Interface replacements in an antibody Fv against a bacterial CRM domain-containing protein

Target sequence: MLNSKQRAYLMSLGSEEAPVLQIGKGGVTPETVVSAEEVFNRRELFKGSILKTCPDLPEVAADKLAARTHAELVKVIGRKFILHRPFKDEPKIVLPK

Starting Fv: VH: QVQLQESGPGLVKPSETLSLTCTVSGFSFKFSGLHWVRQAPGKGLEWLGVIDFESNAVYNTPFTSRLTISVDTSKNQFSLKLSSVTAADTAVYYCARDDDSPLDHWGQGTLVTVSS VL: EIVLTQSPDFQSVTPKEKVTITCRASQSVSDDLHWYQQKPDQSPKLLIKHVSTLASGIPSRFSGSGSGTDFTLTINSLEAEDAATYYCQQSLGRLDTFGQGTKLEIK

The two are predicted to dock like this:
């Protein structure tokens, strides 16, 4: 569970990244979850986008993906979102206290 | 630099199809939507619809039966077709790009007059 | 459909004065409310995004505030070039909507 300082830190890291995943017309589908898991195999933090054609509101879609990938939703900014999931054994992103 | 430019005929006869093209450059289309907005002379802005990278479109309710928005990503061109036009469709037509929801870049607009 | 109602429709203002324009949504739009400036015979220009964030190149005399259903655009010291029509826009729903516009003229 992230505190406010940790969220701000993760937001600062993610704000400069380009989106690497999108949630489109079908909403959060099994294929969406697989894509996010593949990203999480290589990264602890990524930005995604929620296309206007997505049937869910941005916060709803981002929450669904976070839940289904066991990740933490850092922030929704317009139609972009940032997810965080640390590696189990050796987290590379060091959260402030 | 992001650029958008509308083109098409300035005059269309009633009952015919209004057809416009928006040519875009300077950004990755993959994570943006392309919107069409119009403005009748002396009136406010009216949102028509949006198309995404996967060619999925959302249309404003009054236009769902008459409006088609399409994209040719190989040519960076977006098209608008509005069928069965009347004088009420006389307007300046804009294409605009979204970035995180707001429309941050707009074309110059093109006036389409529907007249006999 | 989410309806946005601006106030006032028209205002004649003196340079250097503070101007406020309001936008009221028929239901909550969260922070997905944006402001545009349109000068005569020009395309709209993004002024403020997500309620309060100034777009690139916009002077600091412009500011935005509000949340949910009630939003305000403020011009703290009006300049002559600020004569324009201002629109709010919501982007939370699948269908975007604009306010009807507020026209500012310099007295």
């Amino acid at each position: 569970m992230l505190n406010s300082k940790q969220r701000a830190y993760l937001m600062s890291l993610g704000s400069e990244e380009a989106p690497v995943l999108q949630i489109g017309k079908g909403g959060v589908t099994p294929e969406t979850v697989v894509s996010a898991e593949e990203v999480f195999n290589r990264r602890e933090l990524f930005k995604g986008s929620i296309l206007k054609t997505c049937p869910d509101l941005p916060e709803v879609a981002a929450d669904k993906l976070a839940a289904r990938t066991h990740a933490e939703l850092v922030k929704v900014i317009g139609r972009k979102f940032i997810l965080h999931r640390p590696f189990k054994d050796e987290p590379k992103i060091v959260l402030p206290k | 630099q992001v650029q958008l430019q509308e083109s098409g005929p300035g005059l269309v006869k009633p009952s015919e199809t209004l057809s416009l093209t928006c040519t875009v450059s300077g950004f990755s289309f993959k994570f943006s939507g392309l919107h069409w907005v119009r403005q009748a002379p002396g009136k406010g802005l009216e949102w028509l619809g949006v198309i995404d990278f996967e060619s999925n479109a959302v249309y404003n309710t009054p236009f769902t039966s008459r409006l088609t928005i399409s994209v040719d990503t190989s040519k960076n061109q977006f098209s608008l077709k509005l069928s069965s036009v009347t004088a009420a469709d006389t307007a300046v037509y804009y294409c605009a790009r979204d970035d995180d929801s707001p429309l941050d870049h707009w074309g110059q607009g093109t006036l389409v007059t529907v007249s006999s | 459909e989410i309806v946005l109602t601006q106030s006032p429709d028209f205002q004649s203002v003196t340079p250097k004065e503070k101007v406020t324009i309001t936008c009221r949504a028929s239901q909550s739009v969260s922070d997905d409310l944006h402001w545009y400036q349109q000068k005569p015979d020009q395309s709209p220009k993004l002024l403020i995004k997500h309620v309060s964030t100034l777009a690139s190149g916009i002077p600091s005399r412009f500011s935005g505030s509000g949340s949910g259903t009630d939003f305000t655009l403020t011009i703290n010291s009006l300049e002559a070039e600020d004569a324009a029509t201002y629109y709010c826009q919501q982007s939370l729903g699948r269908l975007d909507t604009f306010g009807q516009g507020t026209k500012l003229e310099i007295k």

The site on the CRM domain-containing protein spanned several strands and their adjoining loops. In the starting model, heavy CDR-H2 and light CDR-L3 gathered around target L51, K52 and T53, with light D96 forming a salt bridge to K52. Heavy F31 lay against target P19 and Q22, and heavy D100 paired with target K80. Fv residues are marked heavy or light and numbered sequentially along each chain. All structures and binding outcomes here were computational estimates, and none was measured. Each variant was built on the template, meaning the best design up to that point, and compared with it.

The first variant was heavy D52N, in CDR-H2, where the aspartate rested against target L51 and T53 and hydrogen-bonded to T53. It was predicted to weaken binding greatly. The complex could not be modelled reliably, so the new contacts were unknown. Since asparagine is almost the same size, the likely cost was swapping a charged hydrogen-bond acceptor for a neutral amide.

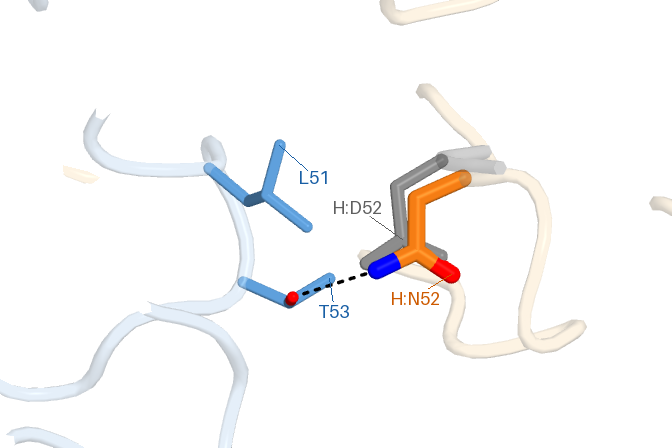
Heavy D52N beside target L51 and T53, with the old side chain in gray, the new one in orange and target residues in blue. In every panel, a dashed line is a polar contact in that particular model; the description keeps to bonds found in a majority of the models.

In the same loop, heavy N56K replaced an asparagine that touched target K25 and T53. This variant scored below the template and gave no dependable bound structure. A longer, positively charged side chain may have been unwelcome so close to target K25.

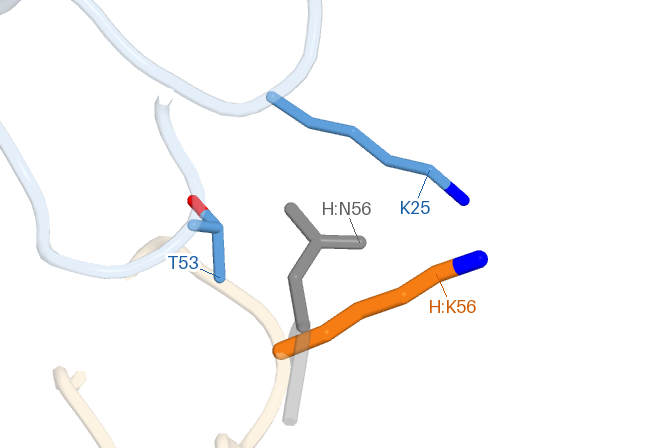
Heavy N56K with target K25 and T53.

Light L92P changed a CDR-L3 leucine that only grazed target L57, P58 and R79. The replacement was predicted to be deleterious, and the placement of the Fv became uncertain. The flanking light S91 and G93 had both bonded to target K52 through their backbones, so proline, which restricts the backbone and lacks an amide hydrogen, may have disturbed a useful loop shape.

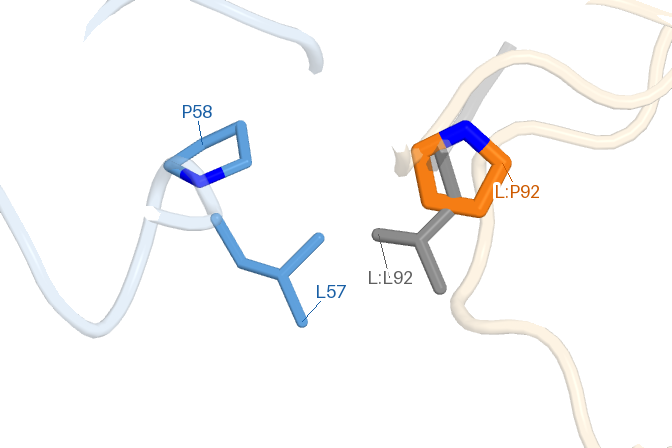
Light L92P with target L57 and P58.

Heavy F31N exchanged the CDR-H1 ring that lay on target P19 and Q22 for a small amide. It was predicted to be neutral, and the template kept phenylalanine. The asparagine still touched P19 and made hydrogen bonds to target Q22 and S49, while heavy D100 gained one to the backbone of target R79. Polar bonds apparently made up for the lost aromatic surface.

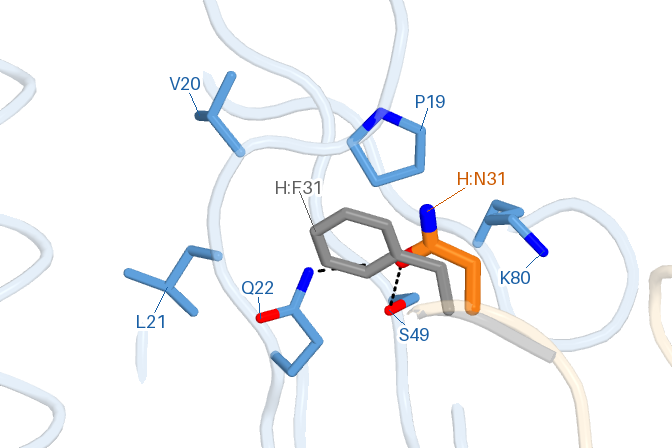
Heavy F31N among target P19, V20, L21, Q22, S49 and K80.

Next came light D31S+R94Q. Light D31, in CDR-L1, had no lasting contact with the target, whereas light R94, in CDR-L3, hydrogen-bonded to the backbone of target T53. The pair outperformed the starting design in silico and became the template. Light Q94 kept that bond and also settled against target C54 and P55, and light L92 gained a backbone hydrogen bond to target R79. Light S31 remained unengaged. The contacts suggested that a shorter, uncharged side chain fitted this target loop better, but neither replacement was tried alone, so the credit could not be divided.

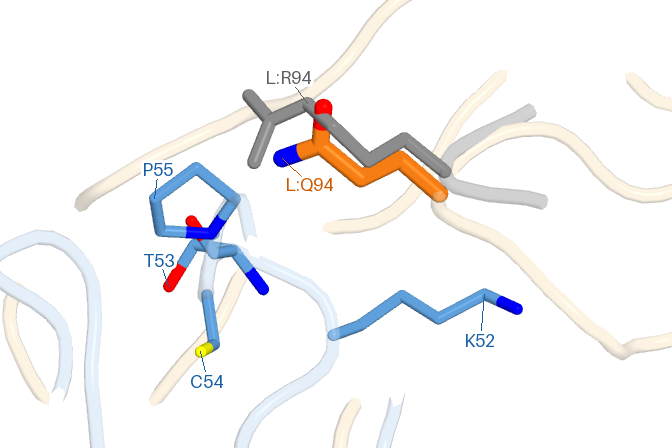
Light R94Q with target K52, T53, C54 and P55.

Light G93T added a branched side chain to a CDR-L3 residue whose backbone bonded to target K52. Predicted binding was essentially unchanged, and the glycine stayed. Threonine preserved the backbone bond, and light Q94 picked up a hydrogen bond to the backbone of K52. The added side chain itself seemed to offer the target little.

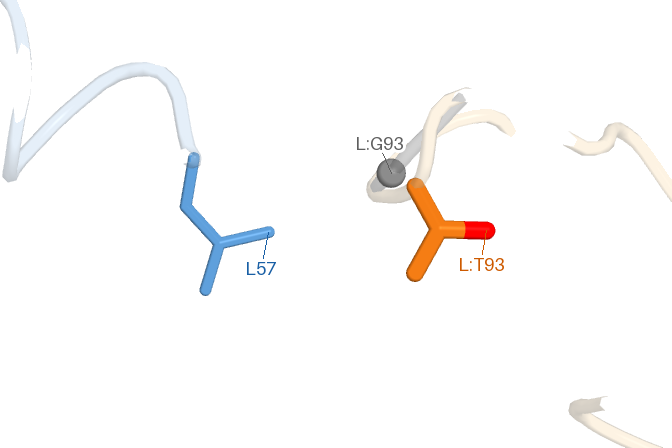
Light G93T near target L57.

In CDR-L1, light D32Y replaced an aspartate that made only glancing contact with target G78. It was predicted to strengthen binding and was carried forward. The tyrosine lay against target P58 and G78 and hydrogen-bonded to the G78 backbone, and heavy D100 now touched G78 too. Proline offers a nonpolar ring and glycine leaves its backbone accessible, which probably suited a large aromatic side chain with a polar tip.

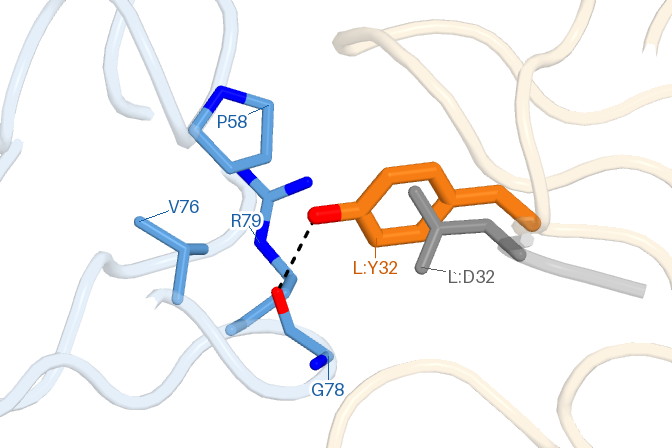
Light D32Y with target P58, V76, G78 and R79.

Light G93T was then made on the template containing light Y32, where the glycine still bonded to target K52 through its backbone. The variant underperformed in silico and was dropped. That bond survived, but light L92 lost its backbone bond to target R79. Heavy D100 lost its contact with target G78 and its salt bridge to K80, now simply resting against that lysine while heavy D99 took over the bridge. The interface with light Y32 may have had less room to accommodate threonine, a reminder that a replacement's effect can depend on its background.

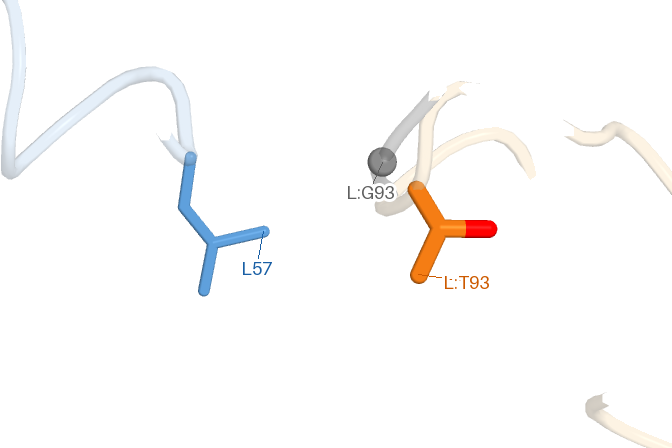
Light G93T, with target L57 drawn alongside.

Heavy E54L altered a CDR-H2 glutamate that merely brushed target Q22 and L51. This variant scored above the template and took its place. The leucine made firmer contact with both residues. A nonpolar side chain probably matched L51 and the aliphatic part of Q22 better than a carboxylate, which is costly to withdraw from water.

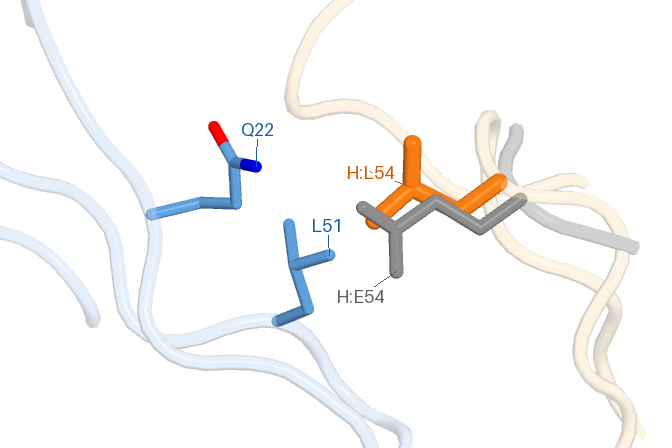
Heavy E54L with target Q22 and L51.

Heavy N56Q+A57G changed adjacent CDR-H2 residues: the asparagine sat against target K25 and T53, and the alanine scarcely reached T53. Together they were predicted to destabilize the complex severely. Heavy Q56 touched K25 and bonded to its backbone but no longer lay on T53, and heavy G57 stayed marginal. Contacts also disappeared between heavy F31 and target S49, heavy H35 and target K52, and heavy L54 and target Q22. The longer side chain, the more flexible backbone or both may have shifted the heavy chain, at a cost the new hydrogen bond did not repay.

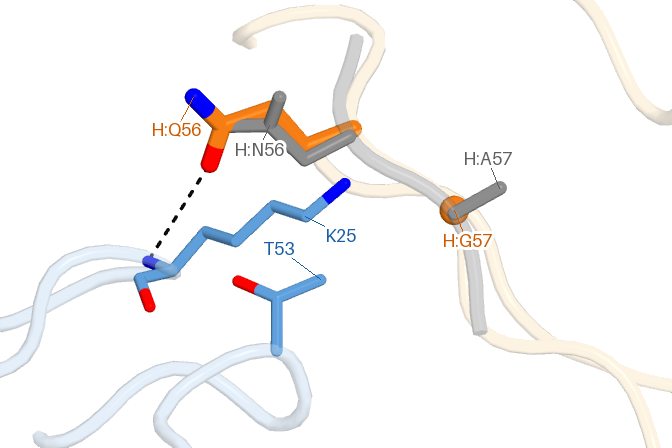
Heavy N56Q+A57G with target K25 and T53.

Light A55E introduced a charge at a CDR-L2 position that had no persistent contact with the target. It scored about level with the template and was not kept. The glutamate found no regular partner either, presumably because it lay too far from the interface.

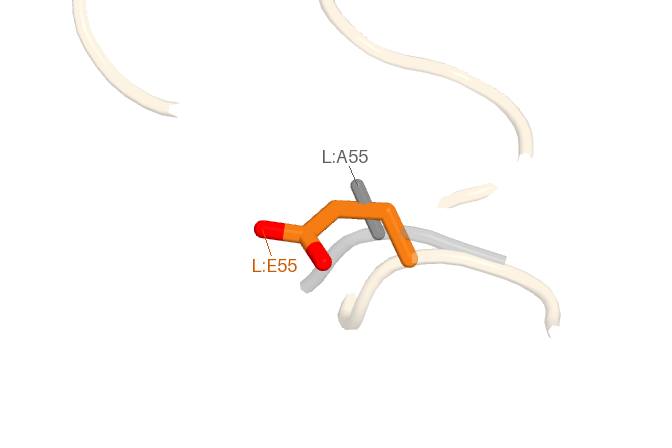
Light A55E, with no target residue near enough to be drawn.

Heavy D100H + light D96Y involved both CDR3 loops. Heavy D100 had touched target G78, bonded to the R79 backbone and formed a salt bridge with K80, while light D96 had paired with target K52. The variant scored far below the template, and no trustworthy arrangement of the complex emerged. Removing the acidic partners of both lysines was a plausible cause, although added bulk could also have mattered and the two replacements were not separated.

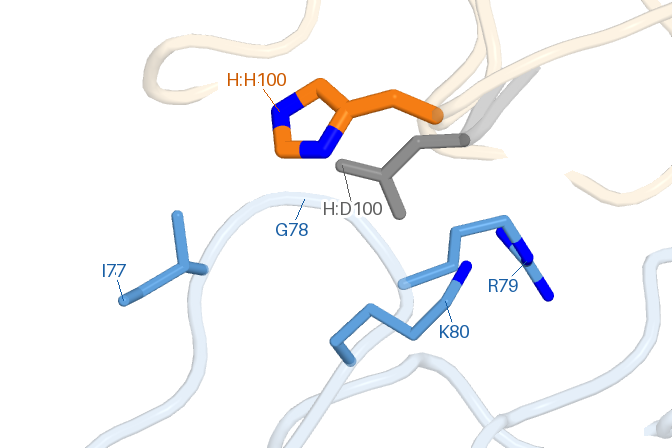
Heavy D100H laid onto the template's pose, with target I77, G78, R79 and K80.

Heavy L54K put a lysine where leucine lay against target Q22 and L51. It was predicted to weaken binding. The lysine held no consistent contact, heavy F31 parted from target S49, and heavy D100 lost both its contact with target G78 and its bridge to K80. Taken with the earlier glutamate, this suggested that the position preferred a nonpolar side chain to a long one of either charge.

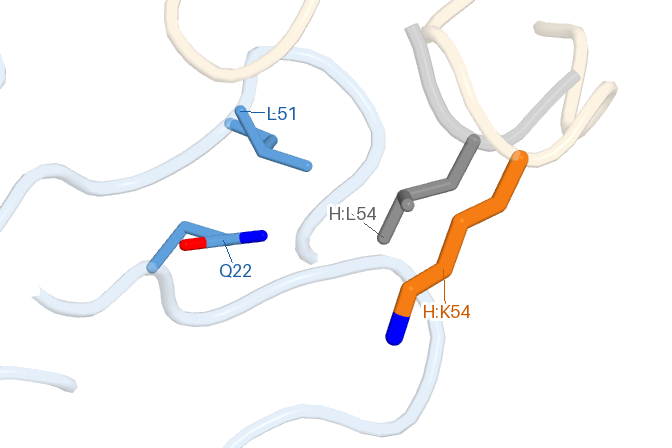
Heavy L54K with target Q22 and L51.

Heavy D100Y + light Y32M changed residues that met at target G78. The aspartate also engaged target R79 and K80, and the tyrosine covered target P58 and bonded to the G78 backbone. The combination was predicted to be strongly deleterious. Heavy Y100 lay against target P19, S49 and K80 and made a main-chain hydrogen bond with R79, but could not form a salt bridge. Light M32 retained only the contact with G78, and heavy F31, H35 and L54 lost touch with target S49, K52 and Q22, respectively. The new aromatic contacts apparently did not offset these losses, though each replacement's share was unknown.

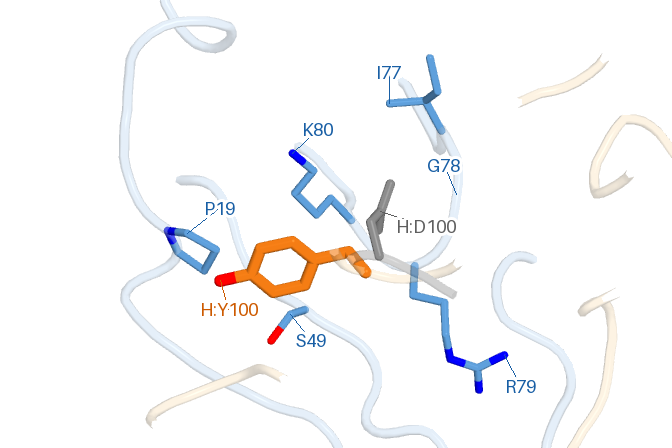
Heavy D100Y among target P19, S49, I77, G78, R79 and K80.

Light Y32N placed a small amide where the tyrosine spanned target P58 and G78 and bonded to the G78 backbone. It underperformed the template in silico. The asparagine hardly reached G78, heavy H35 came away from target K52, and heavy L54 left target Q22 and L51. Like the original aspartate, it was probably too short to cover this surface.

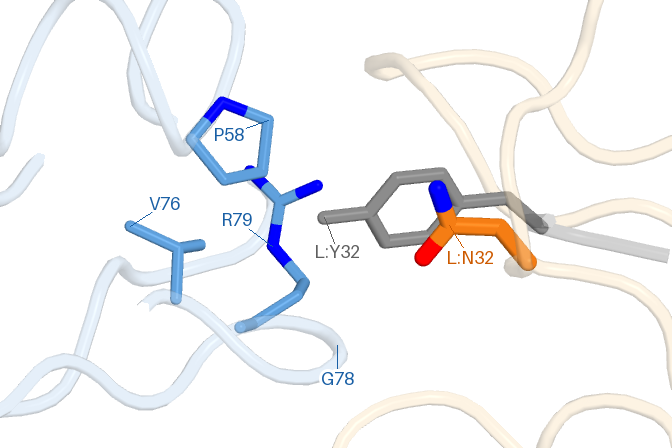
Light Y32N with target P58, V76, G78 and R79.

The best design overall carried heavy E54L and light D31S+D32Y+R94Q. It was predicted to bind far better than the starting Fv, and its interface was modelled with confidence.

Final Fv: VH: QVQLQESGPGLVKPSETLSLTCTVSGFSFKFSGLHWVRQAPGKGLEWLGVIDFLSNAVYNTPFTSRLTISVDTSKNQFSLKLSSVTAADTAVYYCARDDDSPLDHWGQGTLVTVSS VL: EIVLTQSPDFQSVTPKEKVTITCRASQSVSSYLHWYQQKPDQSPKLLIKHVSTLASGIPSRFSGSGSGTDFTLTINSLEAEDAATYYCQQSLGQLDTFGQGTKLEIK

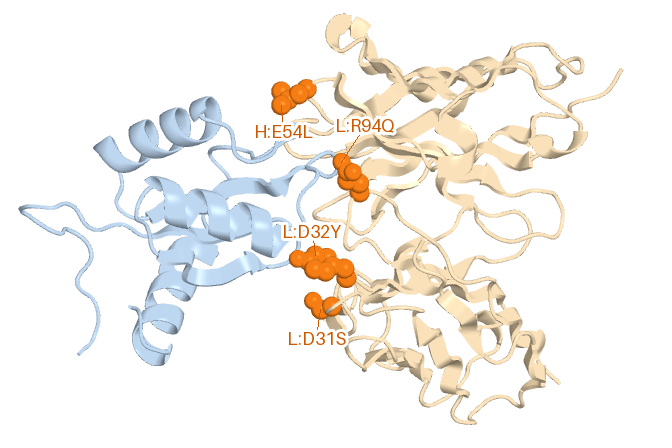
The whole final complex, with the target in pale blue, the Fv in pale orange and side chains that differ from the start as orange spheres.

For this target, the predictions favored acidic partners for its lysines, with light D96 facing K52 and heavy D100 facing K80, although these aspartates were replaced only in paired variants. Around target K52 and T53, they favored aspartate at heavy 52, a compact asparagine at heavy 56 and backbone hydrogen bonds from CDR-L3, with heavy H35, V50 and V58 supplying further contact. The clearest individual gains came from tyrosine at light 32, over target P58 and G78, and leucine at heavy 54, beside heavy F53 on target Q22 and L51. Glutamine at light 94, against target C54 and P55, was favored in company with light S31, while heavy 31 accepted either phenylalanine or asparagine. The predictions argued against neutralizing heavy D52, placing lysine at heavy 54 or 56, lengthening heavy 56 alongside a glycine at 57, shrinking light Y32, and combinations that removed the salt bridges. They also disfavored proline at light 92 and, once light Y32 was present, threonine at light 93.